Mutations in a nanobody designed against the antitoxin HicB

The target is the bacterial antitoxin HicB, or a domain of it: MLTYKDYIAKISFDEDENIFHGEIINLRDVITFQGSSVDELKKAFVESVDDYLNFCKTRNEKPDTPLNGFVSLQIPLDTQKKLYNAAKLSGKEFDEWAVDTLQKQAVV

The starting nanobody, numbered sequentially rather than by an antibody scheme, is: QVQLVESGGGLVQAEGSLRLSCLVSGDVPIGASMGWYRQAPGKQREFVARILSNGKTGYADSVRGRFTISKDNSKKTLYLQMGSLQPEDTAVYYCRLRSRDVYWGQGTQVTVSS

Backbone model:
Amino acid sequence: MLTYKDYIAKISFDEDENIFHGEIINLRDVITFQGSSVDELKKAFVESVDDYLNFCKTRNEKPDTPLNGFVSLQIPLDTQKKLYNAAKLSGKEFDEWAVDTLQKQAVV
Amino acid sequence: QVQLVESGGGLVQAEGSLRLSCLVSGDVPIGASMGWYRQAPGKQREFVARILSNGKTGYADSVRGRFTISKDNSKKTLYLQMGSLQPEDTAVYYCRLRSRDVYWGQGTQVTVSS
Repeated sequence: MLTYKDYIAKISFDEDENIFHGEIINLRDVITFQGSSVDELKKAFVESVDDYLNFCKTRNEKPDTPLNGFVSLQIPLDTQKKLYNAAKLSGKEFDEWAVDTLQKQAVV
Repeated sequence: QVQLVESGGGLVQAEGSLRLSCLVSGDVPIGASMGWYRQAPGKQREFVARILSNGKTGYADSVRGRFTISKDNSKKTLYLQMGSLQPEDTAVYYCRLRSRDVYWGQGTQVTVSS
């Protein structure tokens, strides 16, 4: 997994062309890049991110990022009720309680 | 949705030249690579040439120095200039575009007579 300026790339091998293929993940836009060596692939990744950011700046658009602070989860109804009750017992608003709880479980 | 349409194939004498075109329609995602492949009768489809999103090119050894890949972004067209053609270059030539997904054209026949 490659990271640069909070962007994350998934790398795969393209057997047809015998090169590395990269995709920046969790964006609305599809952004890909390629390289024939590890060094070329890393350079292509950095250039693709910088080009994307410059493109957004030129258009006065806020760039999209894979880590944008928002997550949407589909939760079974019974579990949802338990989560709200746990937050109520803690004395916290649900969003605050949920973020605190997730932070405690995120140990890496 | 992306569609690829090849043209420019035909019959040519050995040592002759042809220029293949591949018209791209639809919205091409950022950072796509493009290339040419060919398939002779009874053989597997093989790589011929590619052009990466950053403009770098690559060629199969069998065509290096004889074929040139290029693209015209304003016309949404990929080209393959084929020179010094030999009978072993006879094949159906396919255009390929790779982004998240792989897209192929229907192919254009190239026949090189001796």

All structures and effects described here come from computational prediction, and none has been measured.

The first step mutates Arg98 to Lys in the nanobody's CDR3, where the arginine forms a salt bridge with target Asp14 and rests against target His21. With Lys98 in place, the nanobody is predicted to bind better, and this variant becomes the parent, the design on which further mutations are made. The lysine keeps the His21 contact but gives up the salt bridge, while nanobody Tyr37 gains packing against target Glu17. The slimmer side chain may fit more easily beside the histidine, although the contacts do not clearly explain the gain.

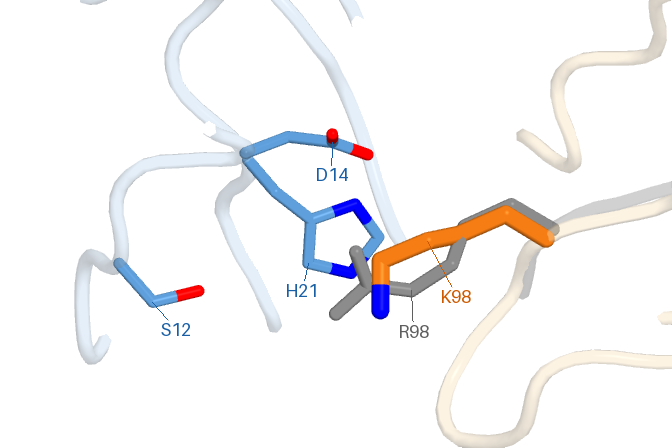
Arg98 to Lys near target Asp14 and His21, with the old side chain in gray, the new one in orange and target residues in blue. Here and below, any dashes link polar atoms that lie close in one sampled model; only those that persist from model to model count as bonds in the text.

Step 2 changes Pro29 to Tyr in CDR1, where the proline lies against target Val30. Predicted binding comes out weaker than for the parent, which is retained. The tyrosine only grazes Val30, suggesting that the compact proline ring suits this small hydrophobic contact better than a large aromatic group.

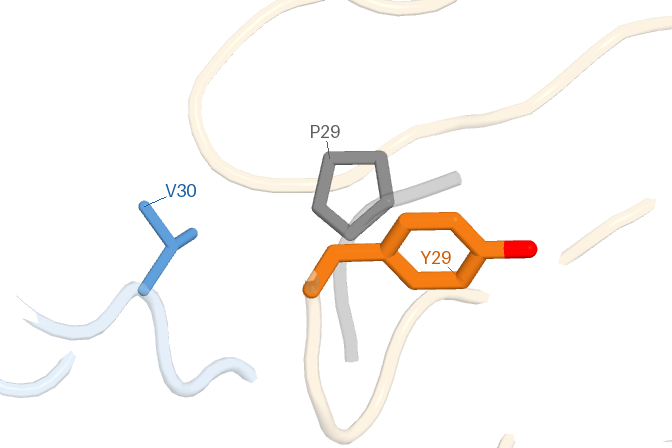
Pro29 to Tyr beside target Val30.

Step 3 mutates Gly31 to Leu. This CDR1 glycine hydrogen bonds through its backbone to Thr32 and Gln34, on a strand of the target. Computed affinity falls, and the mutation is dropped. The leucine reaches target Ile31 and Ser48 and makes backbone bonds with target Val30 and Thr32, but the nanobody shifts and its Ile30 loses its bonds to Thr32. Accommodating a side chain here probably forces the loop out of its preferred alignment with the strand.

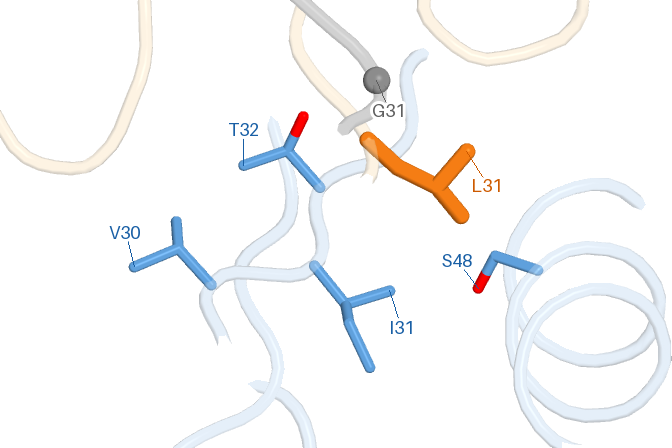
Gly31 to Leu with target Val30, Ile31, Thr32 and Ser48.

Step 4 replaces Ser33, a CDR1 residue touching target Gln34, with Met. The predicted effect is to weaken binding, so the serine stays. Methionine extends the contact to target Glu17 and Ile19, and the salt bridge to target Asp14 passes from nanobody Arg96 to Lys98. A likely drawback is that a nonpolar side chain now covers the Glu17 carboxylate without offering it a hydrogen bond.

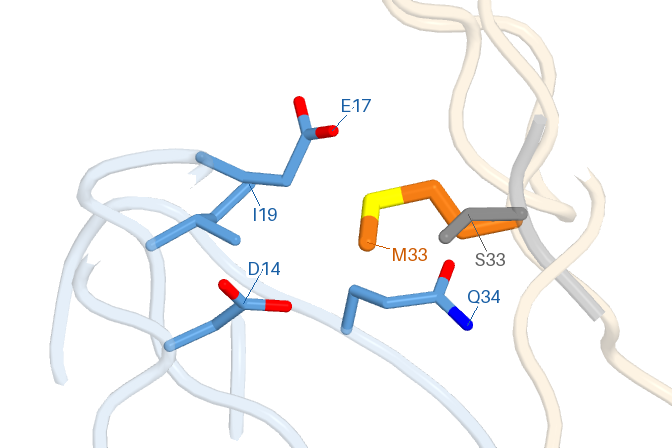
Ser33 to Met with target Asp14, Glu17, Ile19 and Gln34.

Step 5 changes Leu52 to Glu in CDR2, where the leucine contacts target Ile19 and Gln34. The modelled complex is about as stable as before, and the parent is kept. Glutamate touches the same residues, and nanobody Arg50 gains a salt bridge with target Glu17. The glutamate's aliphatic stem may supply all the packing this site needs.

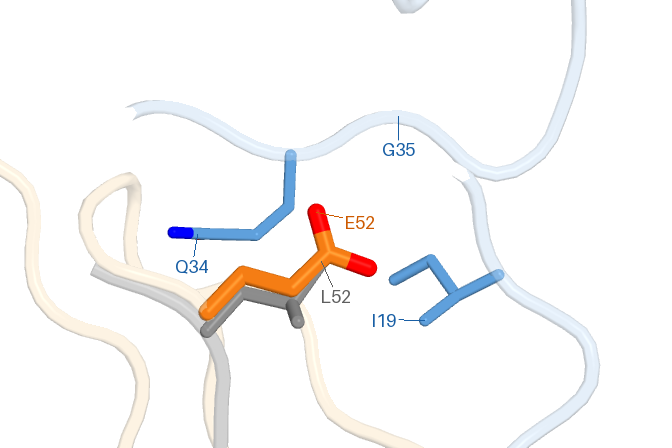
Leu52 to Glu with target Ile19, Gln34 and Gly35.

Step 6 combines Ala32 to Leu with Leu52 to Val. The CDR1 alanine has only marginal contact with target Thr32 and Gln34, while Leu52 lies against Ile19 and Gln34. Predicted binding strength is far lower than the parent's, and both mutations are discarded. Leu32 adds no real contact, Val52 no longer reaches Ile19, and nanobody Ile30 loses a backbone hydrogen bond to target Thr32. Either crowding within CDR1 or the shorter side chain at position 52 could be responsible, and this pair cannot separate them.

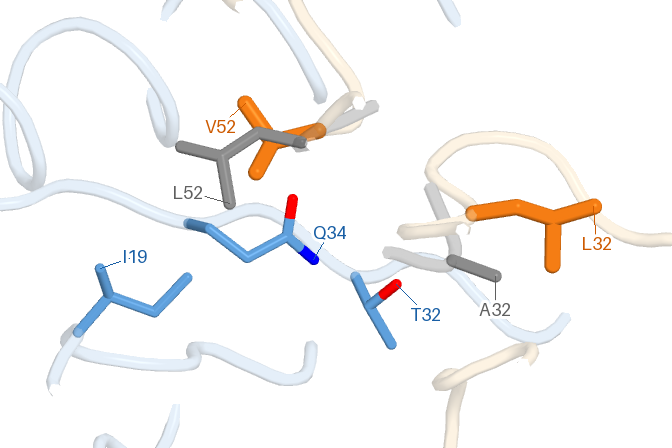
Ala32 to Leu and Leu52 to Val with target Ile19, Thr32 and Gln34.

Step 7 mutates both Lys98 and Ser99 to His in CDR3. The lysine leans on target His21, and the serine's backbone hydrogen bonds to the same residue. With the two histidines, the nanobody is expected to bind worse, so neither is kept. Both His21 contacts survive, His98 hydrogen bonds to target Asp14, and His99 reaches target Val30 and Thr32. However, nanobody Pro29 loses its contact with Val30, and Tyr37 its packing against target Glu17. The new rings may displace more useful interactions, though neither can be blamed individually.

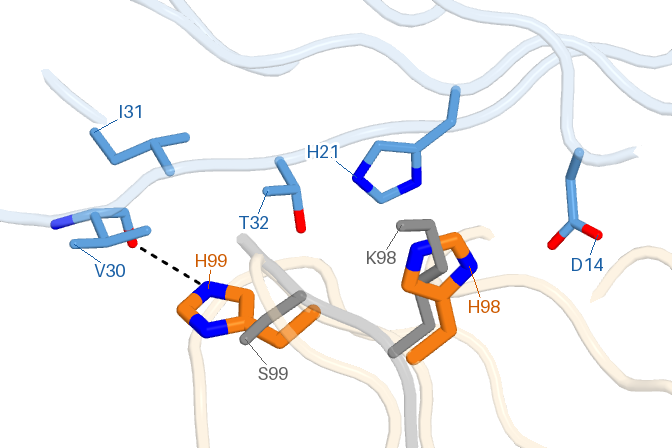
Lys98 to His and Ser99 to His with target Asp14, His21, Val30, Ile31 and Thr32.

Step 8 changes Ala32 alone, to Arg, at the position that just brushes target Thr32 and Gln34. Predicted binding comes out much weaker, and the parent stands. Arginine makes no more contact than alanine did, while nanobody Tyr37 loses its hold on target Glu17 and Leu52 parts from target Ile19. Together with step 6, this suggests that a bulky residue at position 32 disturbs the binding surface without reaching anything useful.

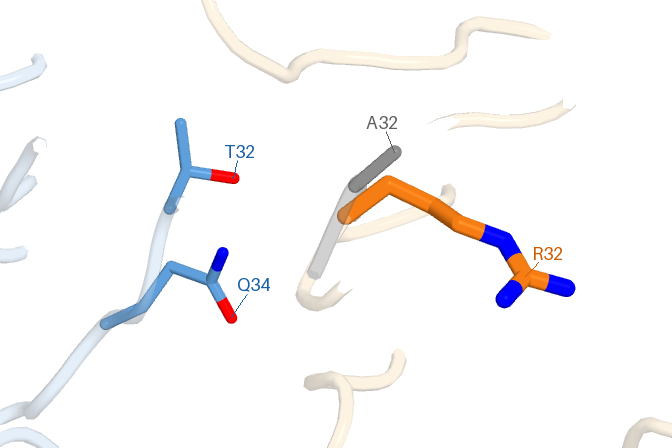
Ala32 to Arg near target Thr32 and Gln34.

Step 9 mutates Ile30 to Tyr in CDR1. The isoleucine's backbone pairs with target Val30 and Thr32, and the residue also touches target Ile31. Computed affinity stays about level, and the mutation is not adopted. Tyrosine keeps backbone pairing with Thr32 but trades the other contacts for packing against target Ser48 and a hydrogen bond to target Asp51. The shared backbone pairing may matter more than either side chain.

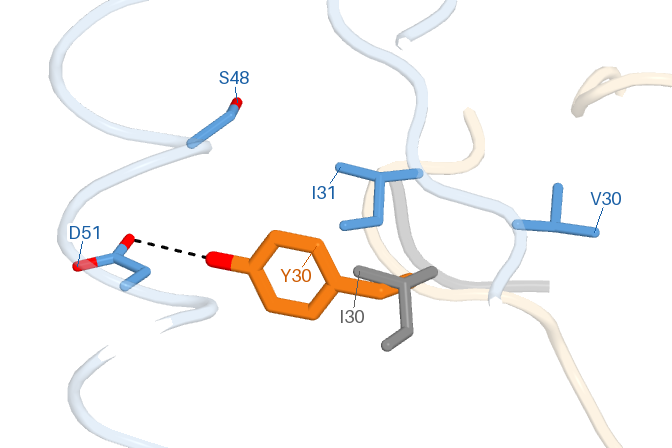
Ile30 to Tyr with target Val30, Ile31, Ser48 and Asp51.

Step 10 returns to Ser33, which contacts target Gln34, and changes it to Arg. This is predicted to strengthen binding, and the variant becomes the parent. Arginine keeps the Gln34 contact, forms salt bridges with target Asp14 and Glu17, and hydrogen bonds to target His21. Nanobody Phe47 also meets target Asp16, although Arg96 loses its bridge to Asp14 and Ser53 its bonds to Gln34. Unlike methionine, arginine brings hydrogen bond donors to this acidic patch, which probably explains their opposite effects.

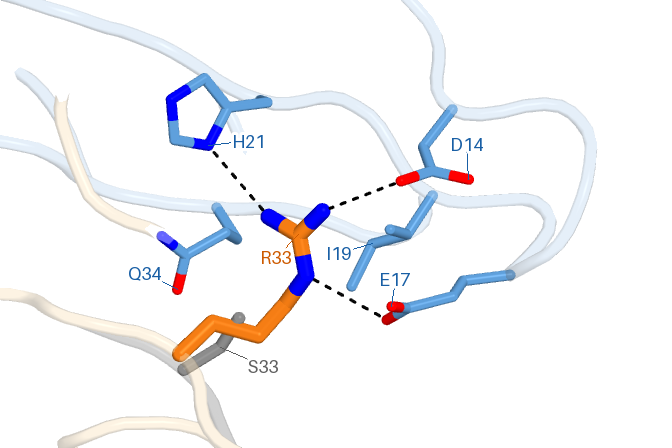
Ser33 to Arg with target Asp14, Glu17, Ile19, His21 and Gln34.

Step 11 replaces Pro29, still resting on target Val30, with Leu. The complex is predicted to be less stable, so proline is retained. Like tyrosine, leucine makes only slight contact with Val30. Hydrophobicity alone therefore seems insufficient, and the proline may also hold CDR1 in a shape that brings it against the valine.

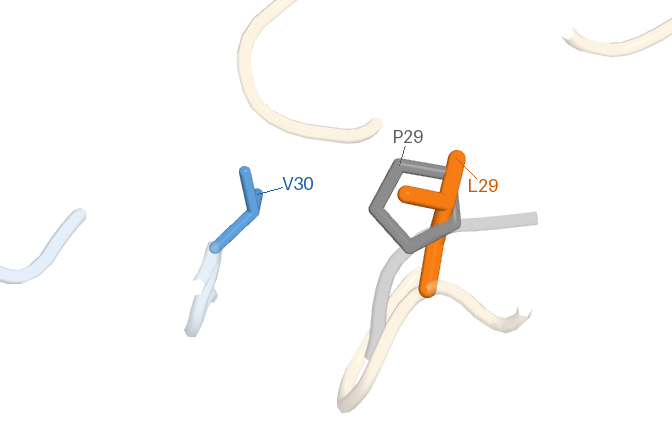
Pro29 to Leu beside target Val30.

Step 12 mutates Lys98, which lies along target His21, to Ala. Modelled binding strength is lower than the parent's, and the lysine stays. Alanine has no lasting contact with the target, and nanobody Arg100 loses a hydrogen bond to the backbone of target Leu27. The lysine's reach to His21, and perhaps its charge near the acidic patch, thus appear to contribute.

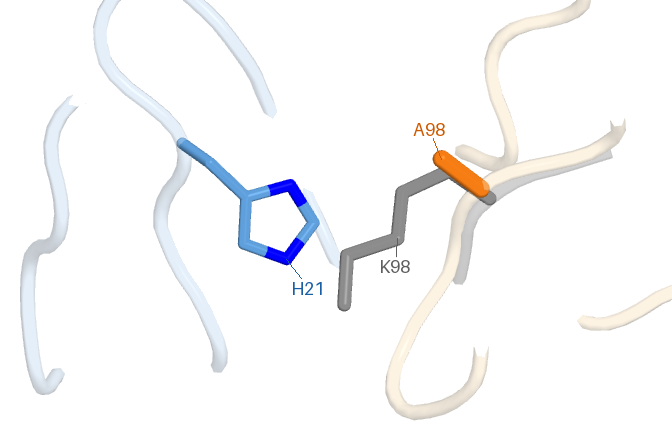
Lys98 to Ala near target His21.

Step 13 changes Gly31 to Val, again at the residue whose backbone bonds to target Thr32 and Gln34. With valine here, the nanobody is predicted to bind far worse, and the mutation is dropped. The glycine's hydrogen bonds disappear, as do those from nanobody Ile30 to target Thr32 and from Ser99 to target His21. New bonds from nanobody Ser53 do not appear to compensate. As with leucine, a side chain seems to obstruct the close approach of the backbones, and valine's branching next to the main chain may be especially hard to accommodate.

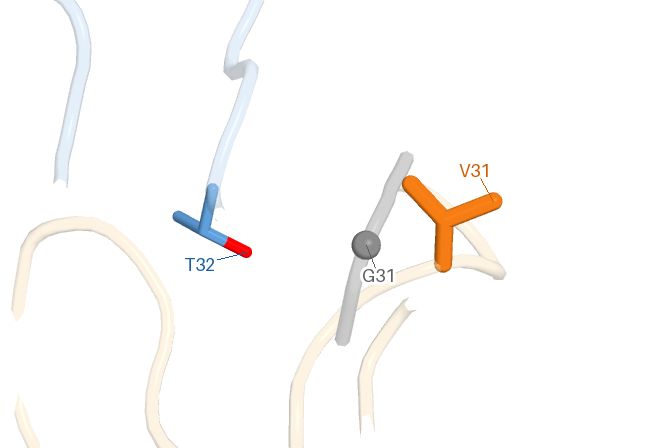
Gly31 to Val beside target Thr32.

Step 14 combines Ile30 to Arg with Arg50 to His. In this parent, Ile30 engages target Thr32 through its backbone, while Arg50 in CDR2 contacts target Glu17 and Ile19 and hydrogen bonds to the Glu17 backbone. Predicted binding comes out stronger, and both mutations pass into the new parent. Arg30 keeps the Thr32 bonds and reaches Phe55 on a target helix. His50 retains the packing and now hydrogen bonds to the Glu17 side chain. Nanobody Arg33 gains contact with Ile19 and Ser53 regains its bonds to target Gln34, although Leu52, Ser99 and Arg100 lose contacts. Histidine may fit better than a further arginine beside Arg33, but this step alone cannot assign the gain.

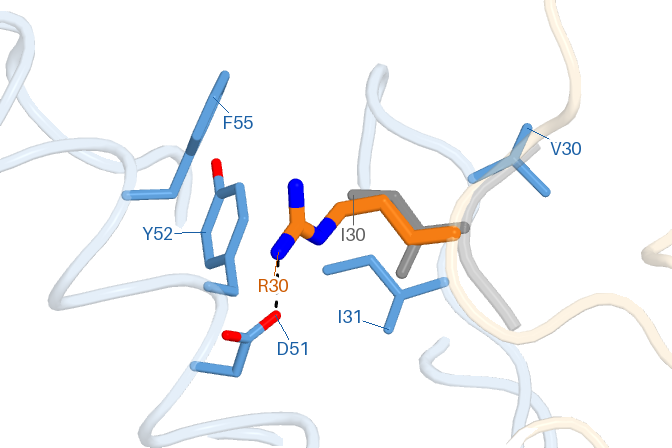
Ile30 to Arg with target Val30, Ile31, Asp51, Tyr52 and Phe55.

Step 15 mutates Arg30 to Ser, at the position that now bonds to target Thr32 and touches target Phe55. Computed affinity is essentially unchanged, and the parent keeps its arginine. Serine preserves the backbone bonds and loses the Phe55 contact, which therefore seems dispensable. This points to His50 as the likelier source of the previous gain, although it is never tested alone.

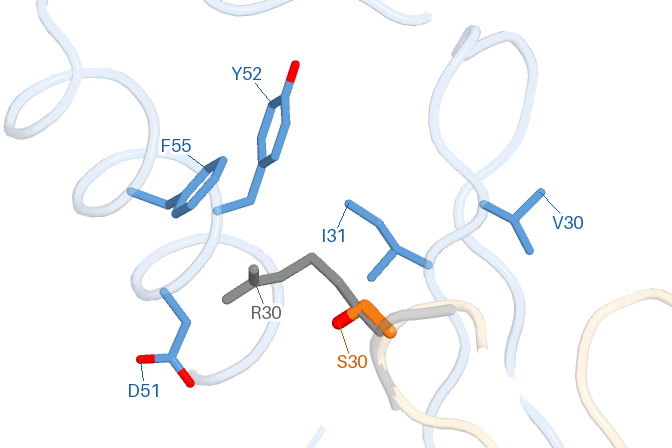
Arg30 to Ser with target Val30, Ile31, Asp51, Tyr52 and Phe55.

Step 16 changes Arg33 to Tyr. The arginine forms salt bridges with target Asp14 and Glu17, hydrogen bonds to His21 and touches Ile19 and Gln34. The mutation is predicted to leave binding about as it is, and is not carried forward. Tyrosine hydrogen bonds to Glu17 and lies against Glu17, Ile19, His21 and Gln34. Positive charge thus seems optional here: arginine and tyrosine both fill the space and offer Glu17 a polar partner, whereas methionine only fills it.

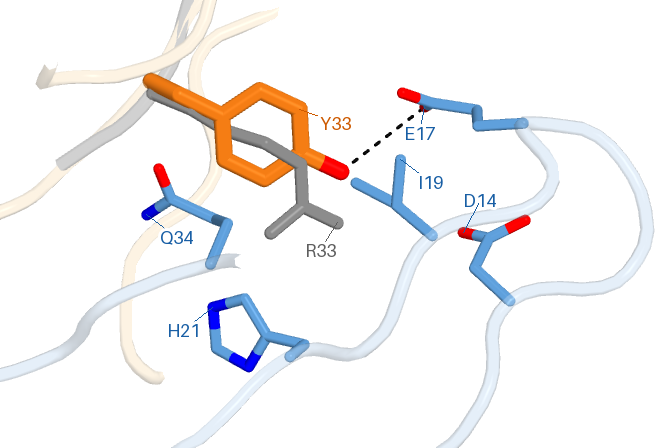
Arg33 to Tyr with target Asp14, Glu17, Ile19, His21 and Gln34.

The best design overall is the parent from step 14, carrying Ile30 to Arg, Ser33 to Arg, Arg50 to His and Arg98 to Lys. It is predicted to bind far better than the starting nanobody, with a confidently modelled interface.

Its sequence is: QVQLVESGGGLVQAEGSLRLSCLVSGDVPRGARMGWYRQAPGKQREFVAHILSNGKTGYADSVRGRFTISKDNSKKTLYLQMGSLQPEDTAVYYCRLKSRDVYWGQGTQVTVSS

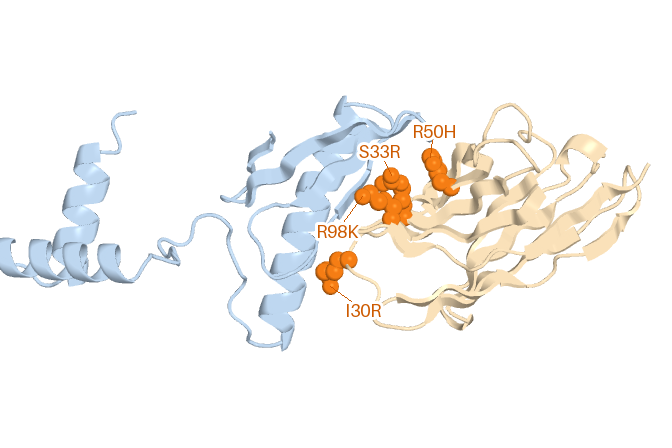
The final complex, with the target in pale blue, the nanobody in pale orange and the side chains that differ from the start as orange spheres.

The predictions favor a binder that lays CDR1 closely along the target strand carrying Thr32 and Gln34. Nanobody positions 30 and 31 supply the backbone hydrogen bonds, with Gly preferred at 31 and side chains as different as Ile, Tyr, Arg and Ser tolerated at 30. On either side, the models favor Pro29 against target Val30 and a small Ala32.

They also favor polar partners for the target's acidic patch around Asp14 and Glu17. Nanobody position 33 does best with a large hydrogen bond donor, Arg or Tyr, supported at Glu17 by Tyr37, Arg96 and probably His50. Lys is the preferred residue tried at position 98, against target His21, while position 52 accepts Leu or Glu beside target Gln34. The predictions argue against replacing Pro29, adding bulk at positions 31 or 32, placing a nonpolar side chain such as Met at 33, shortening Lys98 to Ala, or putting histidines at both 98 and 99.